Designing a minibinder against a GNAT family acetyltransferase

The target is a GNAT family acetyltransferase from Ligilactobacillus saerimneri.

Target sequence: MIANRFRVSLRPFRDADLDDVIDYASQPAVAQAANFPVCTTLGQGMFFLRRLQMTGRAVVLTTSQKVIGNVCLYPIFDPDQGIDEQKVELGYALNQDYWKQGLGTQAVALAIIWAQEAGYRVIEAYVYQDNIASQRVLEKNGFKRLPAPEISLNTGLQIGYQLNI

Starting binder sequence: MKILEETEKKLVLKYSDDSKLVLTREKNFLIVRLVDKDDNVLEKTSMKPKKGDTVDLSDGGNARLARAAVRVLKKAKGEWKWKSIDDQ

Structure prediction before any mutation:
Amino acid sequence: MIANRFRVSLRPFRDADLDDVIDYASQPAVAQAANFPVCTTLGQGMFFLRRLQMTGRAVVLTTSQKVIGNVCLYPIFDPDQGIDEQKVELGYALNQDYWKQGLGTQAVALAIIWAQEAGYRVIEAYVYQDNIASQRVLEKNGFKRLPAPEISLNTGLQIGYQLNI
Amino acid sequence: MKILEETEKKLVLKYSDDSKLVLTREKNFLIVRLVDKDDNVLEKTSMKPKKGDTVDLSDGGNARLARAAVRVLKKAKGEWKWKSIDDQ
């Protein structure tokens, strides 16, 4: 097991993870940082969990088995070539109670291994300009900042990052 | 990439893996869909192009798909050239 010193592990999401998923997905700061609508109802949480089962892995605390977040790998659409089979976009979200403990850095490190095992050669990630913590998480994992962003969103300016693997 | 359809209301791009990016122009926003070769919708978002290369996403909007659409619109010419909804 490669992550014996890690406090988190990755696994597929299960239906039983719903309560832990709603716990972090109902936190406004988490929803804003990861750019998804805050989940305030059971139906919203069930929809979110179904999407996570398609593209994501649960970030699980090894001591308590609590699901404290997700990592996701999304296809990247190139306007000239379509879906780029060598590139993938990384997203992650972490329960706010577990921020500033190095756990995001560990989760992203595990997601990089997942992307390598899946055969990808390049990972991109996009984080808000004012989200310094997530920028540091990516930089600690070797991501390099891309040139100026292509668009501004009504929710803020996103900074692109890239890692060659 | 091939343009399968280009009208005032709809732009359909087909890629070598037979996936399609489908942009539909509504009165005040664009609907962007990514579909597979069997026309199953894989991802969808609504977006409003604004001045200054700004995009308004609806609650629950898909920023990844919006970025893909913006890249297409910025390369497009004629009817599908990037413009804000404020120019309508």
């Amino acid at each position: 097991m490669i992550a014996n010193r890690f406090r988190v592990s990755l696994r597929p999401f299960r239906d039983a993870d719903l309560d832990d998923v709603i716990d972090y997905a109902s936190q406004p700061a988490v929803a804003q940082a990861a750019n998804f609508p805050v989940c305030t109802t059971l139906g919203q949480g069930m929809f979110f969990l179904r999407r996570l089962q398609m593209t994501g892995r649960a970030v699980v605390l090894t001591t308590s088995q609590k699901v404290i977040g997700n990592v996701c790998l999304y296809p990247i659409f190139d306007p000239d070539q379509g879906i780029d089979e060598q590139k993938v976009e990384l997203g992650y979200a972490l329960n706010q109670d577990y921020w500033k403990q190095g756990l995001g850095t560990q989760a992203v490190a595990l997601a990089i291994i997942w992307a390598q095992e899946a055969g990808y050669r390049v990972i991109e990630a996009y984080v808000y300009q004012d989200n310094i913590a997530s920028q540091r998480v990516l930089e600690k994992n070797g991501f390099k900042r891309l040139p100026a962003p292509e668009i501004s969103l009504n929710t803020g300016l996103q900074i692109g990052y890239q890692l060659n693997i | 990439m091939k343009i399968l359809e280009e009208t005032e209301k709809k732009l359909v791009l087909k890629y070598s893996d037979d996936s399609k990016l489908v942009l539909t122009r509504e009165k005040n926003f664009l609907i962007v869909r990514l579909v597979d070769k069997d026309d199953n919708v894989l991802e969808k978002t609504s977006m409003k192009p604004k001045k200054g290369d700004t995009v308004d996403l609806s609650d629950g909007g898909n920023a990844r798909l919006a970025r893909a659409a913006v890249r297409v619109l910025k390369k497009a010419k004629g009817e599908w050239k990037w413009k804000s909804i404020d120019d309508q």

All structures and outcomes here are computed predictions, and real binding may differ.

Our first mutant changes the binder's Ser19 to Lys in strand 3, and Asp53 to Gly and Leu57 to Val in strand 6. The old residues respectively graze the target's Ile83, pair with its Ser152 backbone, and contact its Leu153 and Asn154. The calculation strongly favors this mutant, which becomes the incumbent, our best design so far. The binder shifts, and Val57 pairs with target Ser152 while resting against Leu153. Realigned strands may explain the gain, though no single substitution can claim it.

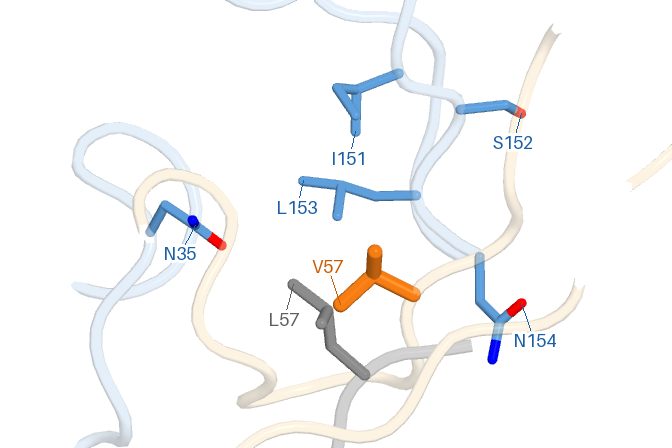
Leu57 to Val, old side chain gray and new orange, with target Asn35 and Ile151 through Asn154 in blue. In every panel, a dashed line is a polar contact in that particular model; the text goes by what most predictions agree on, which may be fewer bonds.

Next come Asp56 to Glu, Val57 to Leu and, in the adjoining loop, Ser58 to Pro. Val57 pairs with target Ser152, while both its neighbors brush target Asn154. The prediction is essentially unchanged, so the incumbent stays. Leucine loses that pairing but still meets target Leu153, suggesting that either hydrophobic side chain can serve.

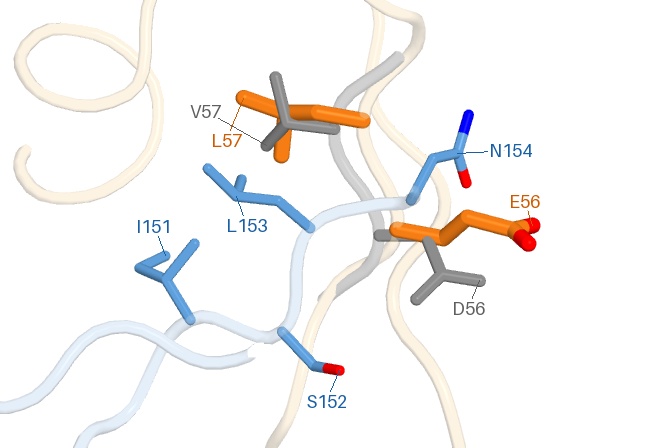
Val57 to Leu and Asp56 to Glu, beside target Ile151 through Asn154.

Now take Tyr15 to Ile in strand 2, Asp56 to Leu, and Lys75 to His in the helix. Tyr15 lies against target Phe77 and Ile83, Asp56 skims target Ser152 and Asn154, and Lys75 touches target Pro79 and forms a salt bridge with Asp80. This is a predicted loss. Leu56 reaches target Asn154, but the Ile83 contacts and the salt bridge disappear, which probably costs more.

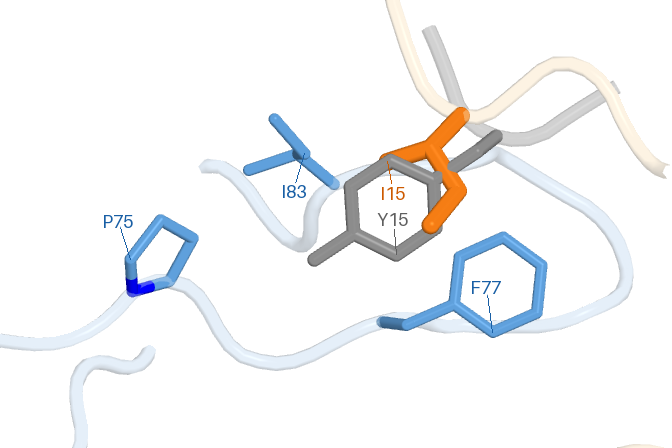
Tyr15 to Ile, with target Pro75, Phe77 and Ile83.

Another mutant combines Val55 to Ser in strand 6 with Ala63 to Ser and Arg67 to Val in the helix. Val55 pairs with target Ser152, and Ala63 touches target Leu153. Arg67 bridges to the target's Glu89, hydrogen bonds to its Gln158 and lies along Tyr126 and Ile151. The predicted loss is large. Ser55 keeps backbone pairing and Ser63 bonds to target Asn35, but Val67 retains only Ile151. Losing arginine's reach and charge is a likely cause.

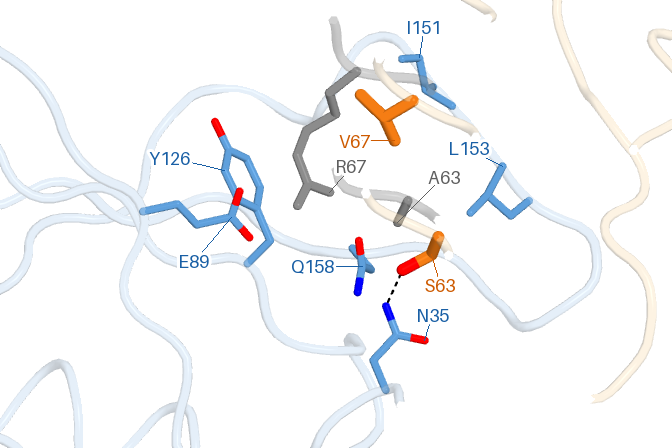
Arg67 to Val and Ala63 to Ser, with target Asn35, Glu89, Tyr126 and Gln158.

Consider Lys2 to Asn near the amino terminus, Ser58 to Ile, and Lys74 to Leu in the helix. Lys2 and Ser58 only brush target Pro79 and Asn154, while Lys74 forms a salt bridge with target Glu150. The calculation favors the trio, giving a new incumbent. Asn2 pairs with the backbone of target Pro79, Leu74 settles against target Pro149, and Ile58 has no lasting partner. Binder Leu13 also meets target Phe77 and Pro79. The added contacts plausibly outweigh the lost salt bridge.

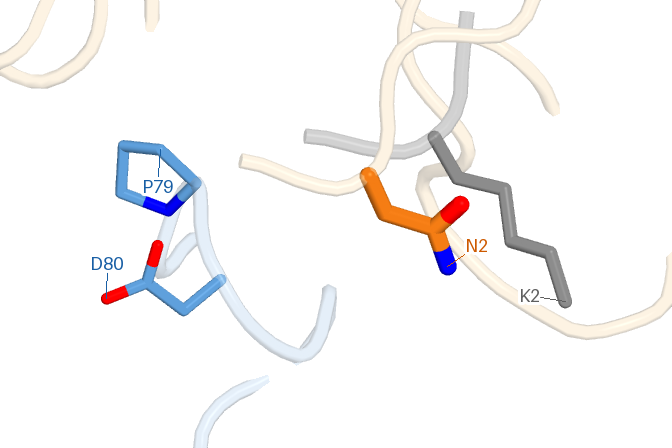
Lys2 to Asn, beside target Pro79 and Asp80.

From there we change Asn2 to Asp, Leu13 to Tyr in strand 2, and Leu74 to Gly, residues holding those contacts with target Pro79, Phe77 and Pro149. The mutant is strongly disfavored by the calculation. Tyr13 keeps leucine's partners, but Asp2 loses the backbone pairing and Gly74 loses contact. Aspartate may repel target Asp80, and glycine may loosen the helix.

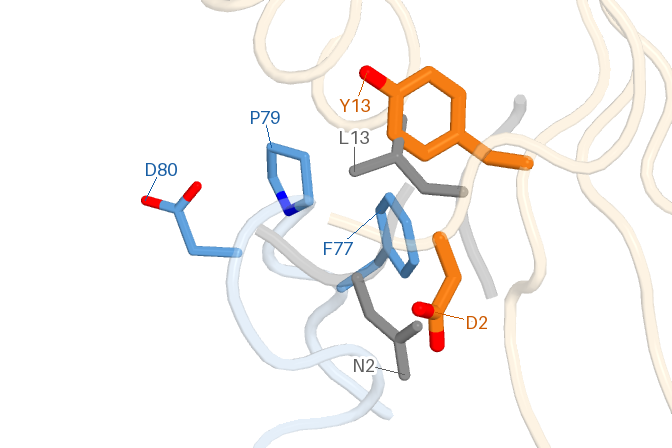
Leu13 to Tyr and Asn2 to Asp, with target Phe77, Pro79 and Asp80.

What about Asn28 to Gly, Gly53 to Asn and Val57 to Leu? Asn28, in a loop, has no stable target partner, while Gly53 and Val57 pair with target Glu150 and Ser152. We get a predicted loss. Asn53 now pairs with target Ser152 and Leu57 bonds to target Asn154, much as in the starting design. Since Leu57 is tolerated in an earlier mutant, suspicion falls more on position 53, though the loop substitution could contribute.

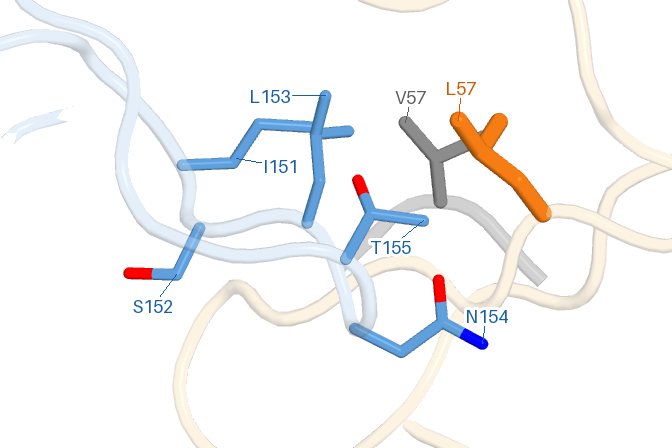
Val57 to Leu, along target Ile151 through Thr155.

Here is a single substitution in the helix, Arg71 to Lys. The arginine touches the target's Pro79, bridges to its Glu124 and hydrogen bonds to its Tyr126. The calculation is indifferent, and arginine stays. Lysine keeps Pro79 and finds the backbone of target Phe77, apparently an even trade.

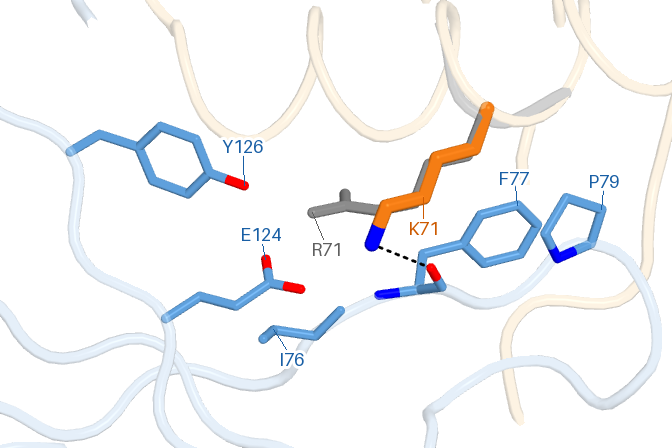
Arg71 to Lys, with target Phe77, Pro79, Glu124 and Tyr126.

Leu13 to Val alters a side chain resting on target Phe77 and Pro79. The calculation disfavors it. Valine only grazes Phe77, and binder Asn2 loses its pairing with Pro79. The shorter side chain seems unable to span this hydrophobic patch.

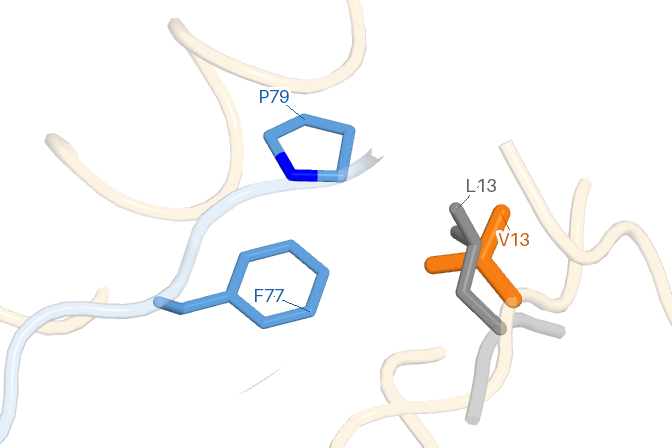
Leu13 to Val, facing target Phe77 and Pro79.

Next door, Lys14 to Tyr replaces a residue in faint contact with target Phe77 and Gly82. The result is a predicted gain, and this mutant becomes the incumbent. Tyrosine lies against target Gln81 and Gly82, probably because a flat ring fits well over the backbone that glycine leaves exposed.

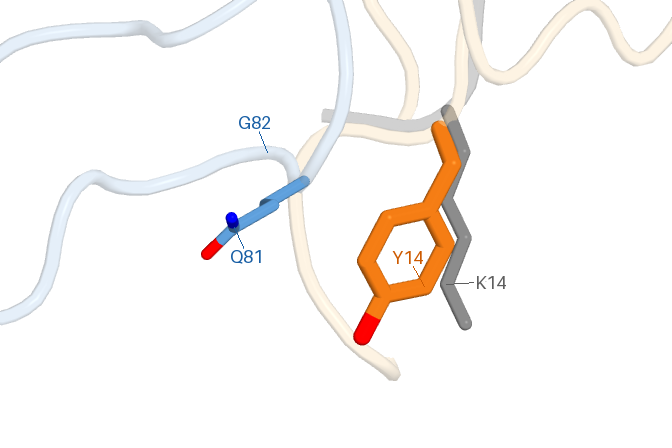
Lys14 to Tyr, with target Gln81 and Gly82.

We then try Tyr14 to Ile, Val55 to Leu and Leu74 to Ile. Tyr14 covers that target loop, Val55 pairs with target Glu150 and Ser152 while touching Ile151, and Leu74 meets target Pro149. The combination is disfavored by the calculation. Ile14 makes only glancing contact, Leu55 pairs with target Ser152 and Asn154, and Ile74 moves to target Glu150 and Ile151. Both the missing ring and the slipped pairing could be responsible.

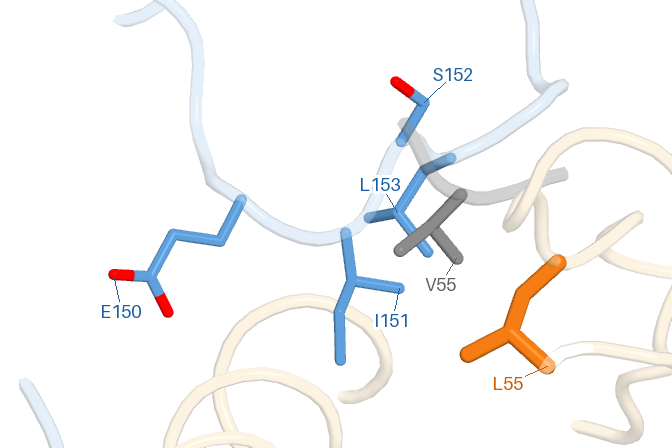
Val55 to Leu, along target Glu150 through Leu153.

Now come Ser16 to Met in strand 2, Gly53 to Phe and Lys75 to His. Ser16 skims target Ile83, Gly53 in this incumbent skims target Pro149 and Glu150, and Lys75 bridges to target Asp80. A large predicted loss follows. Met16 leans on Ile83, Phe53 adds bulk without new contact, and His75 offers Asp80 only a hydrogen bond. Mostly uncharged histidine may be a poor partner for aspartate, but the contacts hardly explain a loss this large.

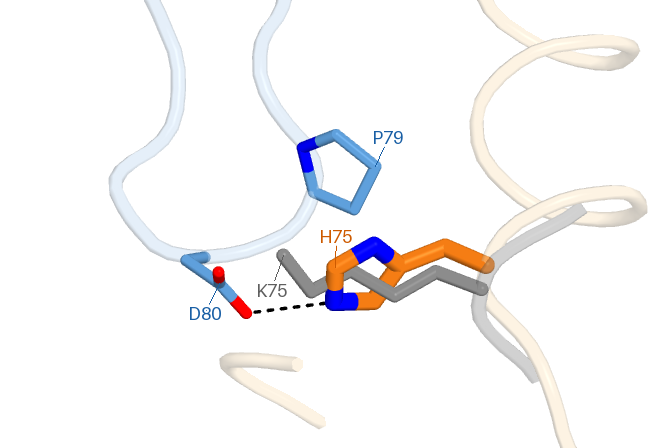
Lys75 to His, beside target Pro79 and Asp80.

The next mutant carries Met1 to Arg, Asp56 to Asn and Arg67 to Gln. Met1 contacts target Pro79 and Asp80, Asp56 hydrogen bonds to target Ser152, and Arg67 holds its network around target Glu89. The calculation heavily disfavors it. The binder shifts, and although Asn56 meets target Asn154, Arg1 disengages and Gln67 makes only faint contacts. This again suggests that position 67 needs length and positive charge, though neither mutant isolates it.

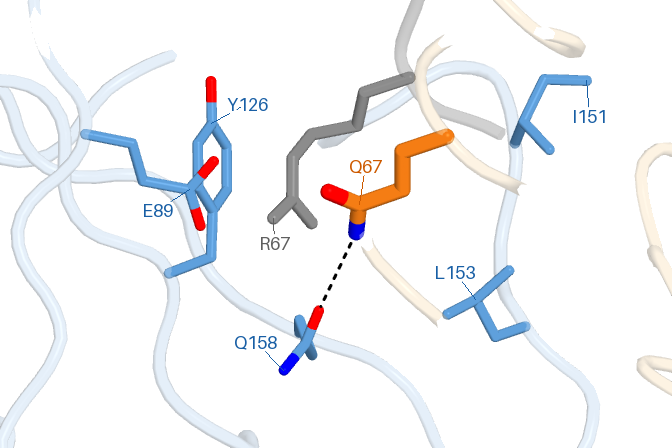
Arg67 to Gln, with target Glu89, Tyr126, Ile151, Leu153 and Gln158.

On its own, Asp56 to Glu lengthens the side chain bonded to target Ser152. The prediction scarcely moves, and the incumbent remains. Glutamate merely brushes the serine, so that hydrogen bond appears to matter little.

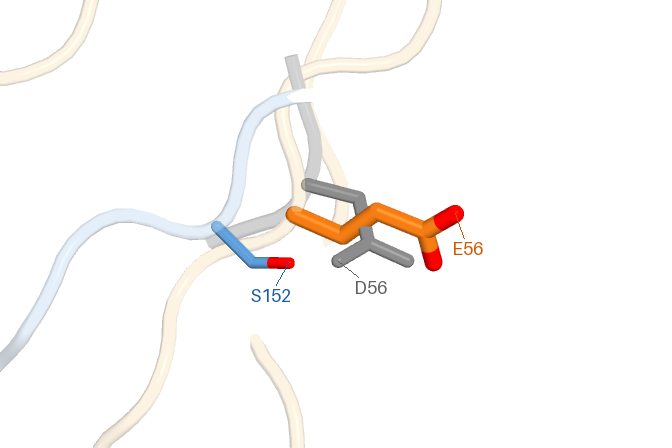
Asp56 to Glu, beside target Ser152.

Suppose we combine Tyr14 to Lys, Asp56 to Glu and Arg71 to Lys. On the target, Tyr14 covers Gln81 and Gly82, Asp56 bonds to Ser152, and Arg71 contacts Pro79 and Glu124. The outcome is a predicted loss. Lys14 and Glu56 make only light contact, while Lys71 bonds to the backbone of target Phe77. Because the substitutions at 56 and 71 are each neutral alone, the missing tyrosine is the likeliest cause.

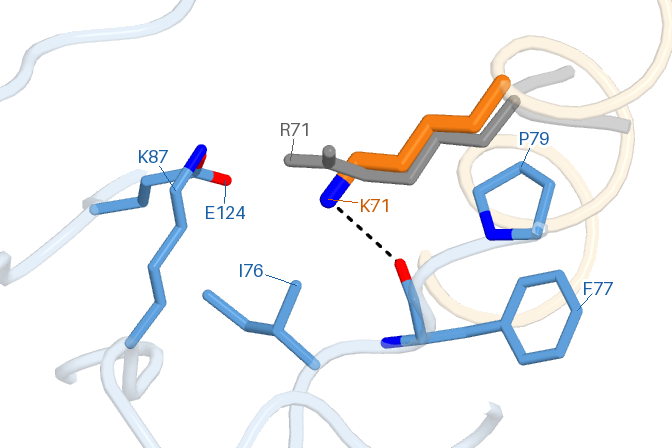
Arg71 to Lys, with target Phe77, Pro79, Lys87 and Glu124.

Val72 to Ile enlarges a helix residue touching target Phe77 and Pro79. The calculation has no clear preference, so valine stays. Isoleucine keeps only Phe77, and the extra carbon seems to buy nothing.

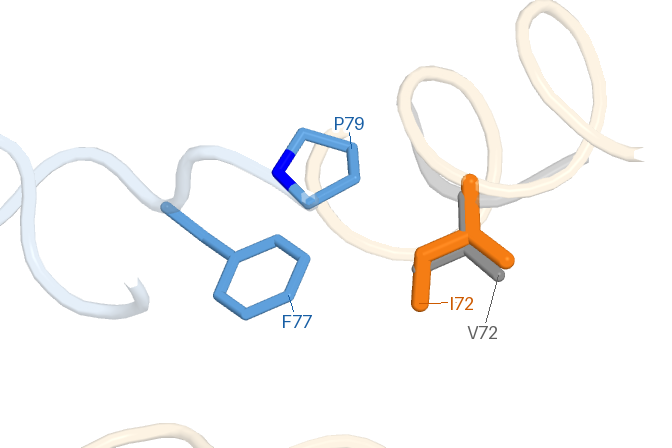
Val72 to Ile, facing target Phe77 and Pro79.

The best design overall therefore carries Lys2 to Asn, Lys14 to Tyr, Ser19 to Lys, Asp53 to Gly, Leu57 to Val, Ser58 to Ile and Lys74 to Leu. The calculation strongly favors it over the start, and its interface is predicted with confidence.

Final binder sequence: MNILEETEKKLVLYYSDDKKLVLTREKNFLIVRLVDKDDNVLEKTSMKPKKGGTVDVIDGGNARLARAAVRVLLKAKGEWKWKSIDDQ

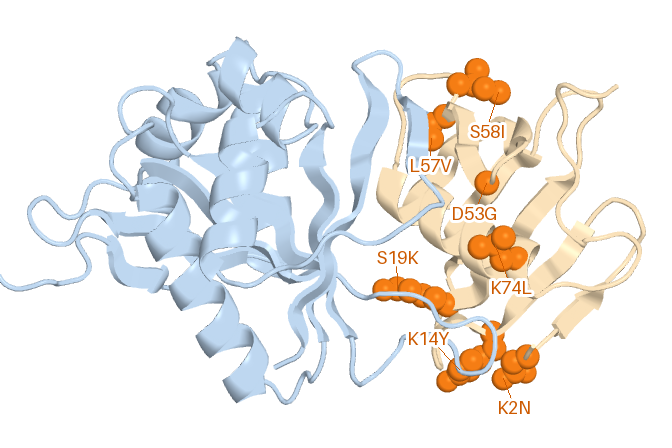
The final complex, target pale blue and binder pale orange, with side chains that differ from the start as orange spheres.

So what does this target want? Around its loop from Phe77 to Ile83, the predictions favor hydrophobic and aromatic cover from binder Leu13, Tyr14 and Tyr15, supported by Leu21, Ala68 and Val72, with backbone bonds from Met1 and Asn2. The cleanest evidence is for leucine over valine at 13 and tyrosine over lysine at 14. Along the target's Pro149 to Leu153, they favor a paired binder strand bearing Gly53, Val55 and Val57, with Leu74 alongside. Opposite target Glu89 and Asp80, they favor the long, positive side chains of Arg67 and Lys75.

The predictions tolerate conservative substitutions at binder positions 56, 71 and 72. They argue against neutral residues at 67, histidine at 75, isoleucine at 14 or 15, larger residues at 53, aspartate at 2 and glycine at 74, although these warnings all come from mutants with several substitutions at once.